# Substitutions in a minibinder against a DUF2384 domain-containing protein

The target was a DUF2384 domain-containing protein from Pseudomonadota.

Target sequence: MAGQLQDVSIPHDVQERTALVTFIKIAEAWGLTTDQQIVLLGAPARSTFFKWKKEGGAIPSDTLERISHVFSIYKCLNILFPDPQRADQWIKRENKYWHGRSALDHMMKGRMADLIDVRRYLDAQRGG

Starting binder sequence: MSEFEKFKARMLRMELDELDELRKKIRAARDDHSDDEKKREKYSIALEILEDFMKELKYAYDYIKSQ

Modelled complex:
């Protein structure tokens, strides 16, 4: 469902800016480095990433889909963990499901499927 | 509206309702921690993020409904 949101027509440049701004806020809440943010977005060149932040620009549909999964992960965490400190810290906590690596470590592999894995894990924790 | 557009609108509305309920819970929790400024700040950041997300979904919902 979340992956369908970028297909709904509002002006494309408005959708791109809102999505990127919100992604940055989530990344800051999770304490992510710039390099980690770039990996989550599909490894754009650093100059492209900073241009998006400063001026906007055309964001690839793959990157917008990645952002939608990050939104869903953030939402699920705040449903599962009423304490916002625990919700924000969870992404870096060791997890037996990934053999002691964190969900963040798993996502740093950089594939779309790695983000989807974390989203689906959390959906299952909600009983979805 | 087409059947596909009706389905999309229903899914967006369900998502908006879920986010609104989460937003209300977080706001109530923030109000309950009036004397813990760091915790209140984290609640406020979460509210800001959720409201941004809801704004994006509402633009999409309104567009579909206007068709």
């Amino acid at each position: 469902m979340a992956g369908q949101l970028q297909d709904v027509s509002i002006p494309h440049d408005v959708q791109e800016r809102t999505a990127l701004v919100t992604f940055i806020k989530i990344a800051e809440a999770w304490g992510l480095t710039t390099d980690q943010q770039i990996v989550l977005l599909g490894a754009p060149a650093r100059s492209t990433f900073f241009k998006w932040k400063k001026e906007g620009g055309a964001i690839p549909s793959d990157t917008l889909e990645r952002i939608s999964h990050v939104f869903s992960i953030y939402k699920c965490l705040n449903i599962l963990f009423p304490d916002p400190q625990r919700a924000d810290q969870w992404i870096k906590r060791e997890n037996k499901y990934w053999h002691g690596r964190s969900a963040l470590d798993h996502m740093m592999k950089g594939r779309m499927a790695d983000l989807i894995d974390v989203r689906r894990y959390l959906d299952a924790q909600r009983g979805g | 509206m087409s059947e596909f557009e009706k389905f999309k609108a229903r899914m967006l509305r369900m998502e908006l309702d879920e986010l609104d309920e989460l937003r209300k819970k977080i706001r109530a929790a923030r109000d309950d921690h009036s004397d813990d400024e760091k915790k209140r700040e984290k609640y406020s950041i979460a509210l800001e993020i959720l409201e941004d997300f809801m704004k994006e979904l509402k633009y999409a919902y309104d567009y579909i409904k206007s068709q």

All structures and binding effects described here came from computation, not from measurement.

## Trial 1: E18→P, K39→Y and E56→V

With E18→P, K39→Y and E56→V, computed binding went down relative to the starting design. Binder E18, in helix 1, had formed salt bridges with target K75 and R126 and rested against I79. In helix 2, K39 had grazed target D83, and E56 had met target T18. The variant could not be placed reliably on the target. Proline removes the charge and disrupts helical hydrogen bonding, making it a plausible cause, though it was not tested alone.

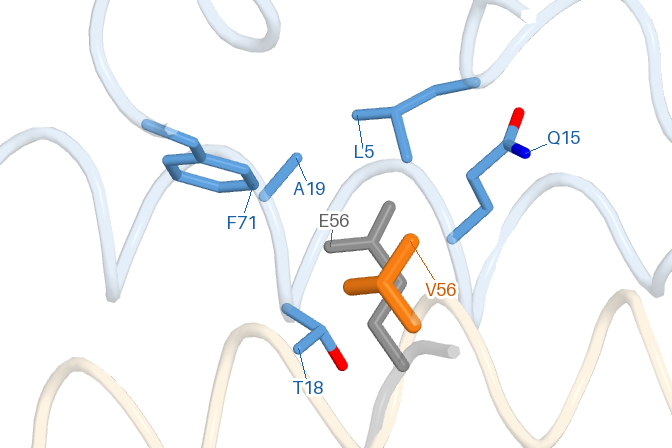
E56→V near target Q15, T18 and A19, with the old side chain gray, the new one orange and target residues blue. Throughout, dashed lines are the polar contacts of just the one model drawn; some don't hold up in repeat predictions, and the text doesn't count them.

## Trial 2: E15→Q and I26→L

The predicted effect of E15→Q and I26→L, both in helix 1, was negative. Binder E15 had made a salt bridge with target K75, while binder I26 only brushed target N78. No dependable binding geometry emerged. Glutamine keeps glutamate's shape without its charge, so the lost ion pair may have mattered.

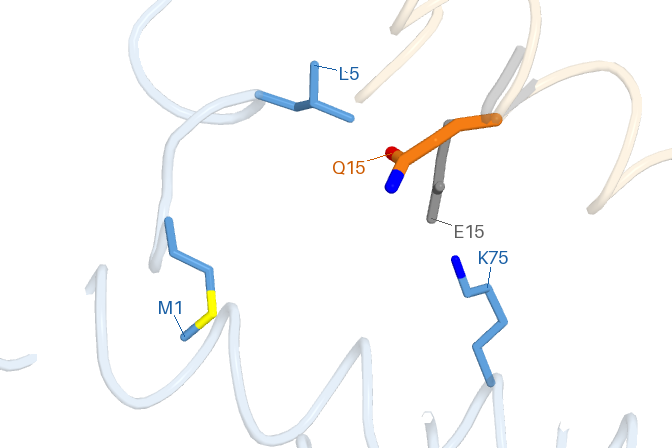
E15→Q with target M1, L5 and K75.

## Trial 3: I49→M, L50→F and Y63→I

The helix 2 substitutions I49→M, L50→F and Y63→I were computed to be unfavorable. Binder I49 had nestled against target K25, I26 and Y74, binder L50 against Y74, and binder Y63 against S9. The variant's placement was uncertain. All the new side chains were hydrophobic, which suggests that hydrophobicity without the matching shape was insufficient.

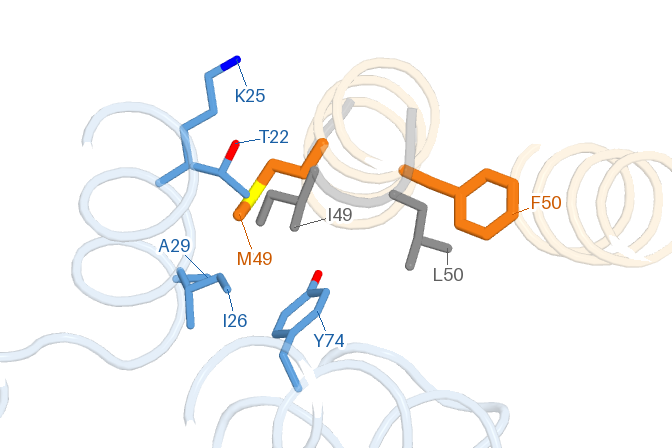
I49→M and L50→F, overlaid on the parent's pose, near target K25, I26 and Y74.

## Trial 4: L12→I and L57→Y

Computed binding went down with L12→I in helix 1 and L57→Y in helix 2. Neither leucine had touched the target consistently, and the variant had no trustworthy pose, so the contacts did not explain the result. A changed fit between the binder's own helices was one possibility.

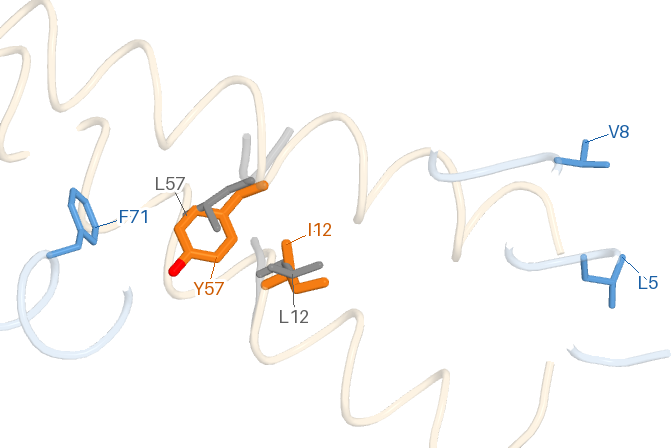
L12→I and L57→Y with target L5, V8 and F71.

## Trial 5: F4→R and H33→N

F4→R in helix 1 and H33→N in a loop had a positive predicted effect, and this variant became the parent. Neither position held a steady target contact before or after, and binder E18 lost its contact with target I79. The contacts therefore offered no explanation. Arginine and asparagine may have suited the binder's own surface and loop better.

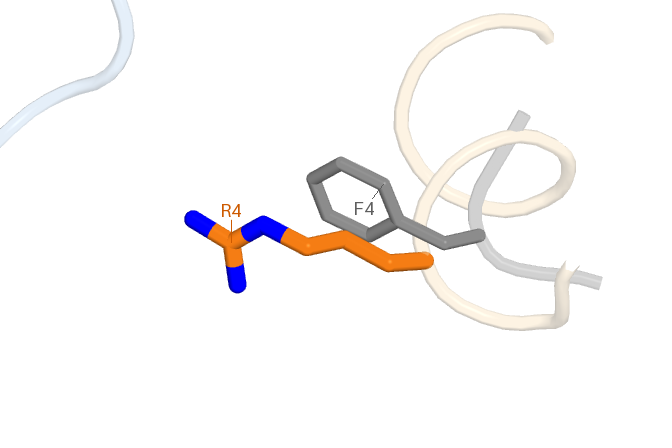
F4→R, with no target residue near enough to be drawn.

## Trial 6: F53→N, E56→D and Y59→F

Together, F53→N, E56→D and Y59→F were computed to be strongly unfavorable. Along helix 2 of the parent, F53 had lain against target F71, E56 against target T18, and Y59 against target I10. The variant found no reliable pose. Small, polar asparagine seemed a poor partner for the ring of target F71, and both it and aspartate tend to weaken helices.

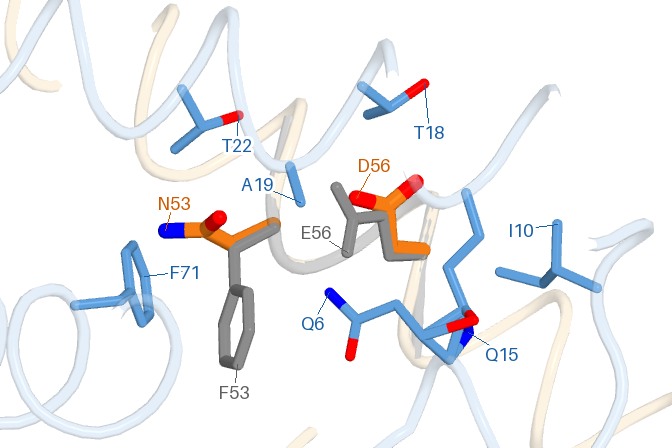
E56→D and F53→N, overlaid on the parent's pose, near target T18, T22 and F71.

## Trial 7: E15→P, F53→L and A60→G

With E15→P, F53→L and A60→G, computed binding went down sharply. The parent's E15 had paired with target K75, its F53 had met target F71, and its A60 had touched target V8. How the variant would sit was unresolved. Proline in helix 1 and glycine in helix 2 could each have destabilized the fold, so the trial said little about leucine at position 53.

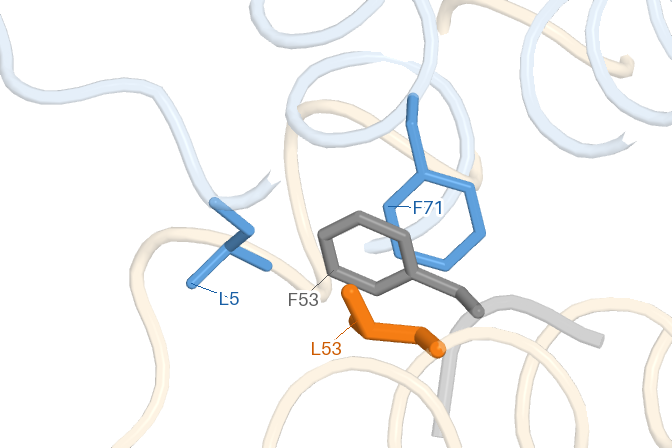
F53→L, overlaid on the parent's pose, with target L5 and F71.

## Trial 8: E18→L, F53→A and Y63→K

The predicted effect of E18→L, F53→A and Y63→K was strongly negative. Binder E18 had bridged target K75 and R126, while F53 and Y63 had contacted target F71 and S9, respectively. No convincing complex was modelled. Leucine cannot form salt bridges, and alanine offers little surface to an aromatic ring, so either loss might have contributed.

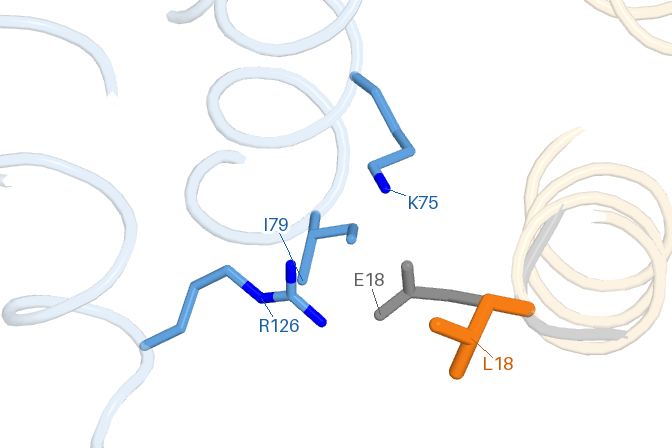
E18→L, overlaid on the parent's pose, with target K75, I79 and R126.

## Trial 9: I26→H, I49→L and D52→E

The combination of I26→H, I49→L and D52→E was computed to be highly unfavorable. Binder I26 had skimmed target N78. In helix 2, I49 had fitted against target K25, I26, F71 and Y74, and D52 had formed a salt bridge with target K25. The new contacts could not be established. Although the helix 2 changes were conservative, this patch may have depended on isoleucine's branching or aspartate's shorter reach.

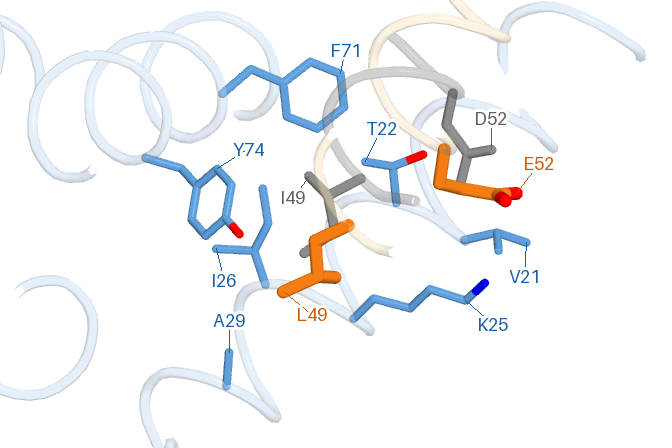
I49→L and D52→E near target T22, K25, I26, F71 and Y74.

## Trial 10: E15→M, L22→F and E56→M

Computed binding went down steeply after E15→M, L22→F and E56→M. In the parent, E15 had paired with target K75, L22 in helix 1 had leaned on target N78 and I79, and E56 had met target T18. The variant's pose was again unreliable. Like glutamine and proline before it, methionine at position 15 removed the charge facing target K75, and phenylalanine may have been too bulky at position 22.

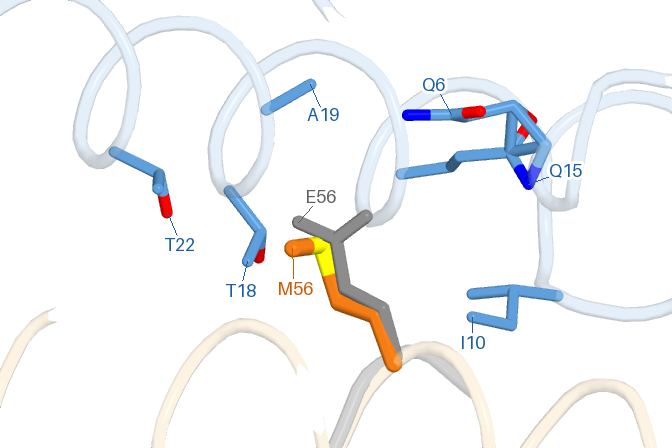
E56→M, overlaid on the parent's pose, near target Q15, T18 and A19.

## Trial 11: L19→M, I26→Y and F53→L

With L19→M, I26→Y and F53→L, computed binding went up sharply, and the variant became the parent. Where binder I26 had only brushed target N78, Y26 hydrogen-bonded to that residue's side chain and backbone and lay against target N78, D83 and P84. Tyrosine's long ring and hydroxyl appeared well suited to this partly polar surface, where a helix gave way to a loop.

Binder L53 kept the contact with target F71 and added T22, while M19 in helix 1 kept target K75 but lost F71. The pose shifted, bringing binder K42 against target D88 and taking binder L22 off target I79. The tyrosine offered the clearest explanation, but no variant isolated it. Leucine at position 53 was evidently acceptable, pointing to the proline or glycine as the likelier problem in trial 7.

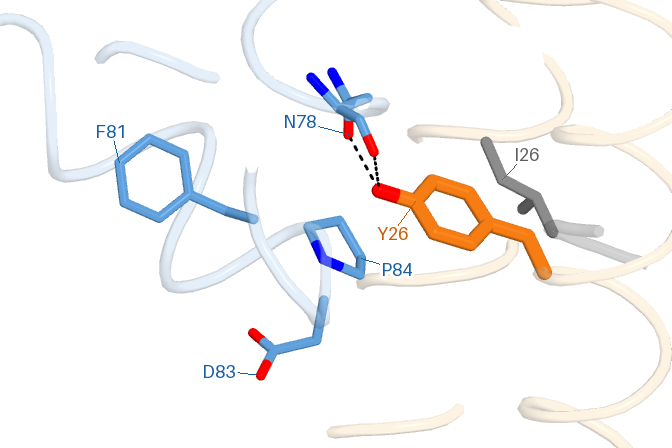
I26→Y with target N78, F81, D83 and P84.

## Trial 12: I49→V, L50→F and Q67→F

I49→V, L50→F and Q67→F had a strongly negative predicted effect. Binder V49 still met target K25, I26 and Y74, and F50 reached target Y74 and N78, whereas L50 had only grazed Y74. Position 67, at the binder's end, had no steady contact either way. Elsewhere, binder K42 lost its packing against target Q85 and D88, and binder E48 its packing against target K25. The larger ring at position 50 may have nudged helix 2 away from these partners.

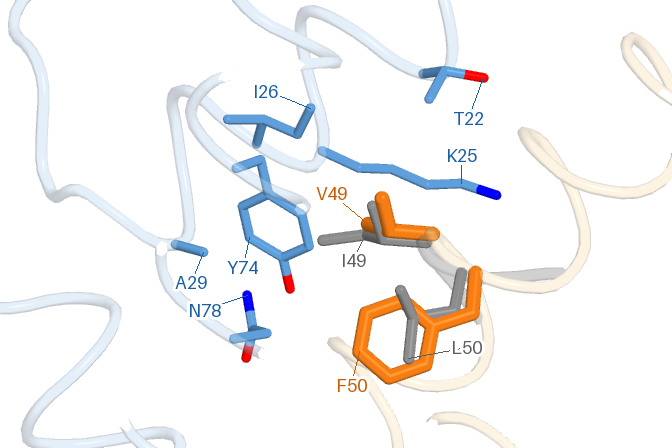
I49→V and L50→F near target K25, I26, Y74 and N78.

## Trial 13: K25→F and Y26→E

The neighboring helix 1 substitutions K25→F and Y26→E were computed to be very unfavorable. Binder K25 had lightly touched target F81 and P82, and Y26 had hydrogen-bonded to target N78 while covering D83 and P84. The variant could not be positioned with confidence. Glutamate removed the ring and would put a negative charge near target D83, either of which could have hurt.

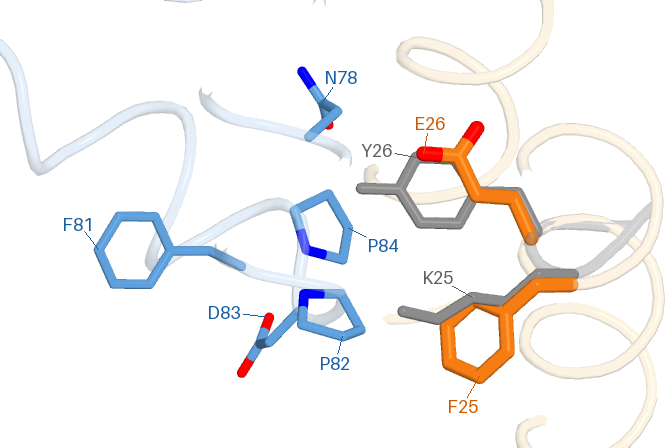
Y26→E and K25→F beside target N78, F81, P82, D83 and P84.

## Trial 14: L53→E, E56→N and Y59→F

Computed binding went down by a wide margin with L53→E, E56→N and Y59→F. Binder E53 still met target F71 but lost T22. N56 grazed only target T18, where E56 had also skimmed Q15 and F71, and F59 gained a contact with target I10. As the pose shifted, binder M19 traded target K75 for F71, I49 gained F71, and K42 lost its packing against target Q85 and D88. A charge beside the nonpolar ring of target F71 was a likely cost.

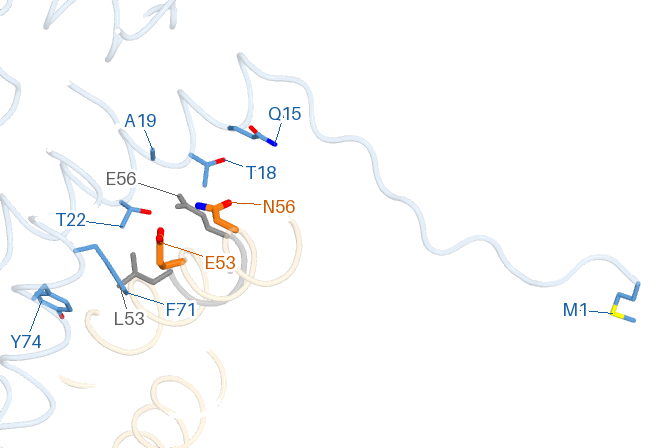
L53→E and E56→N near target T18, T22 and F71.

## Trial 15: E18→R, I49→M and Y59→V

For E18→R, I49→M and Y59→V, the predicted effect was large and negative. Binder E18 had paired with target K75 and R126, I49 had fitted against target K25, I26 and Y74, and Y59 had lacked a steady partner. No reliable arrangement was found. Arginine would place a positive charge among positive target residues, so repulsion was plausible, although methionine at position 49 had also appeared in the unfavorable trial 3.

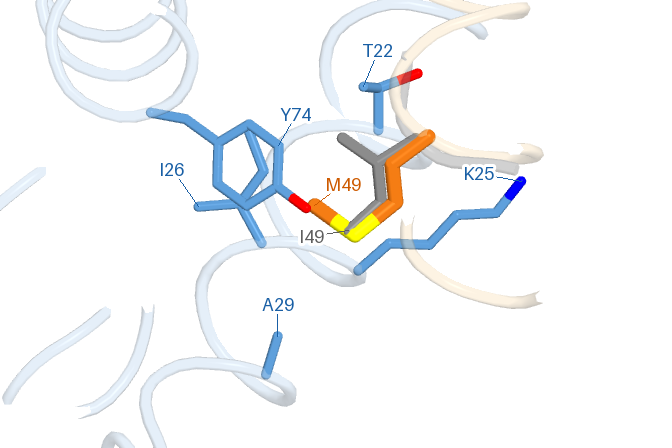
I49→M, overlaid on the parent's pose, near target K25, I26 and Y74.

## Trial 16: L50→F, L53→K and Q67→S

L50→F, L53→K and Q67→S were computed to be strongly unfavorable. Binder F50 again reached target Y74 and N78, K53 kept target F71 but lost T22, and S67 stayed clear of the target. The pose moved: binder M19 and I49 gained target F71, L22 exchanged target N78 for I79, and E15 and K42 lost their packing against target K75 and D88, respectively. Together with trial 14, this suggested that neither charge suited position 53, though the phenylalanine may have shared the blame.

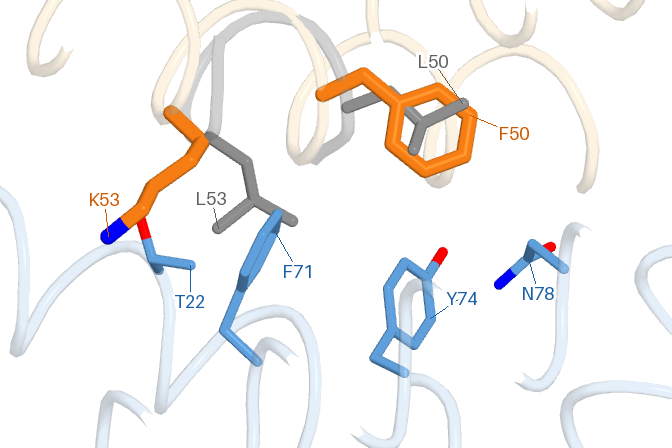
L53→K and L50→F with target T22, F71, Y74 and N78.

## Trial 17: E18→M, L22→H and E48→Y

After E18→M, L22→H and E48→Y, computed binding went down markedly. Binder E18 had formed salt bridges with target K75 and R126, L22 had rested on target N78, and E48 in helix 2 had paired with target K25. The variant's binding mode was uncertain. Removing both glutamates probably weakened the attraction to basic residues on separate parts of the target.

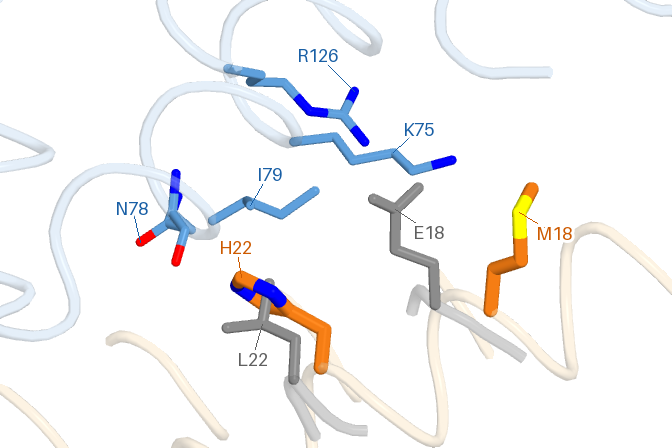
L22→H and E18→M with target K75, N78, I79 and R126.

## Trial 18: Y43→A, A60→D and Y63→H

The predicted effect of Y43→A, A60→D and Y63→H, all in helix 2, was strongly negative. Binder Y43 had lain against target P84, which A43 scarcely reached. D60 brushed target Q15, where alanine had had no steady partner, and H63 grazed target S9 in place of tyrosine's contacts with G3 and D7. Binder E18 also lost its salt bridge to target K75, and Y26 its hydrogen bond to the backbone of target N78. Aromatic rings stack well on proline, so losing Y43 may have loosened this region.

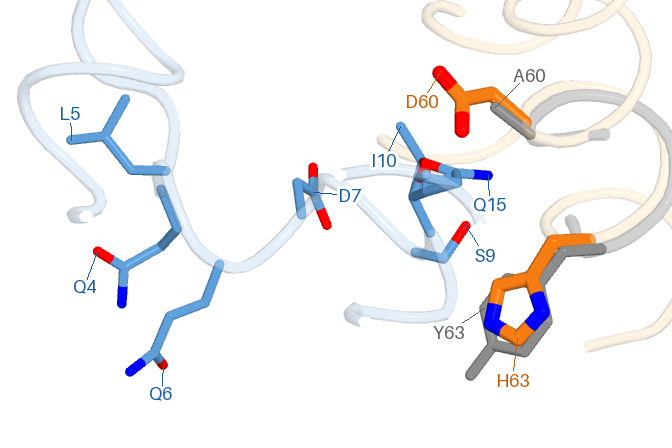
Y63→H and A60→D near target D7, S9, I10 and Q15.

## Trial 19: M19→L, L22→I and K42→N

M19→L, L22→I and K42→N were computed to be favorable, and the variant replaced the parent. Binder L19, the starting residue restored, kept the contact with target K75. I22 reached target K75, N78 and I79, where leucine had met only N78. In helix 2, N42 just brushed target P84 and Q85, giving up lysine's closer packing and its salt bridge with D88.

In the shifted pose, binder K25 hydrogen-bonded to the backbone of target N78 and F81, and E18 settled against target K75. Binder E15 lost its packing against target K75, Y26 its hydrogen bond to the target N78 backbone, and D52 its hydrogen bond to target T22. A better seating of helix 1 may have outweighed these losses, but no single substitution could be credited.

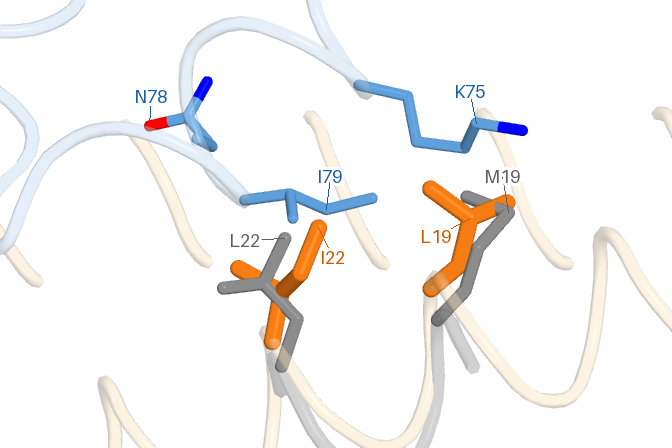
L22→I and M19→L with target K75, N78 and I79.

## The resulting design

The best design came from trial 19. It differed from the start by F4→R, L22→I, I26→Y, H33→N, K42→N and F53→L. Its computed binding was far above the starting design's, and its interface was predicted with confidence.

Final binder sequence: MSEREKFKARMLRMELDELDEIRKKYRAARDDNSDDEKKRENYSIALEILEDLMKELKYAYDYIKSQ

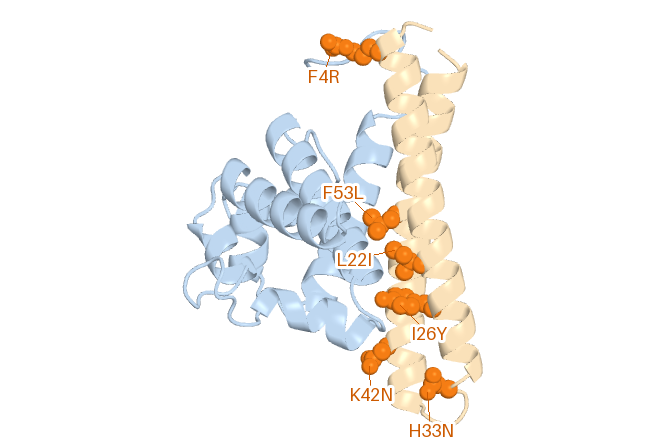
The whole final complex, with the target pale blue, the binder pale orange and side chains that differ from the start as orange spheres.

## What the target wanted from a binder

Because substitutions came in groups, these preferences were inferences. On binder helix 1, the predictions favored glutamates at 15 and 18, facing the target's basic K75 and R126. They also favored aliphatic side chains at 19 and 22 along target K75, N78 and I79, a lysine at 25 donating hydrogen bonds to the target backbone, and a tyrosine at 26 spanning target N78, D83 and P84.

On binder helix 2, the predictions favored tyrosine at 43 against target P84, and acidic E48 and D52 around target K25. Between the acids and beyond them lay a hydrophobic core of contacts, with isoleucine at 49 and leucines at 50 and 53 meeting target I26, Y74 and F71. Binder E56 met target T18 and the backbone of A19, while Y59 and Y63 lay against target I10.

The predictions argued against removing or reversing the acidic charges, putting proline or glycine in the helices, replacing I49 even conservatively, enlarging position 50 to phenylalanine, and placing a small, polar or charged side chain at 53.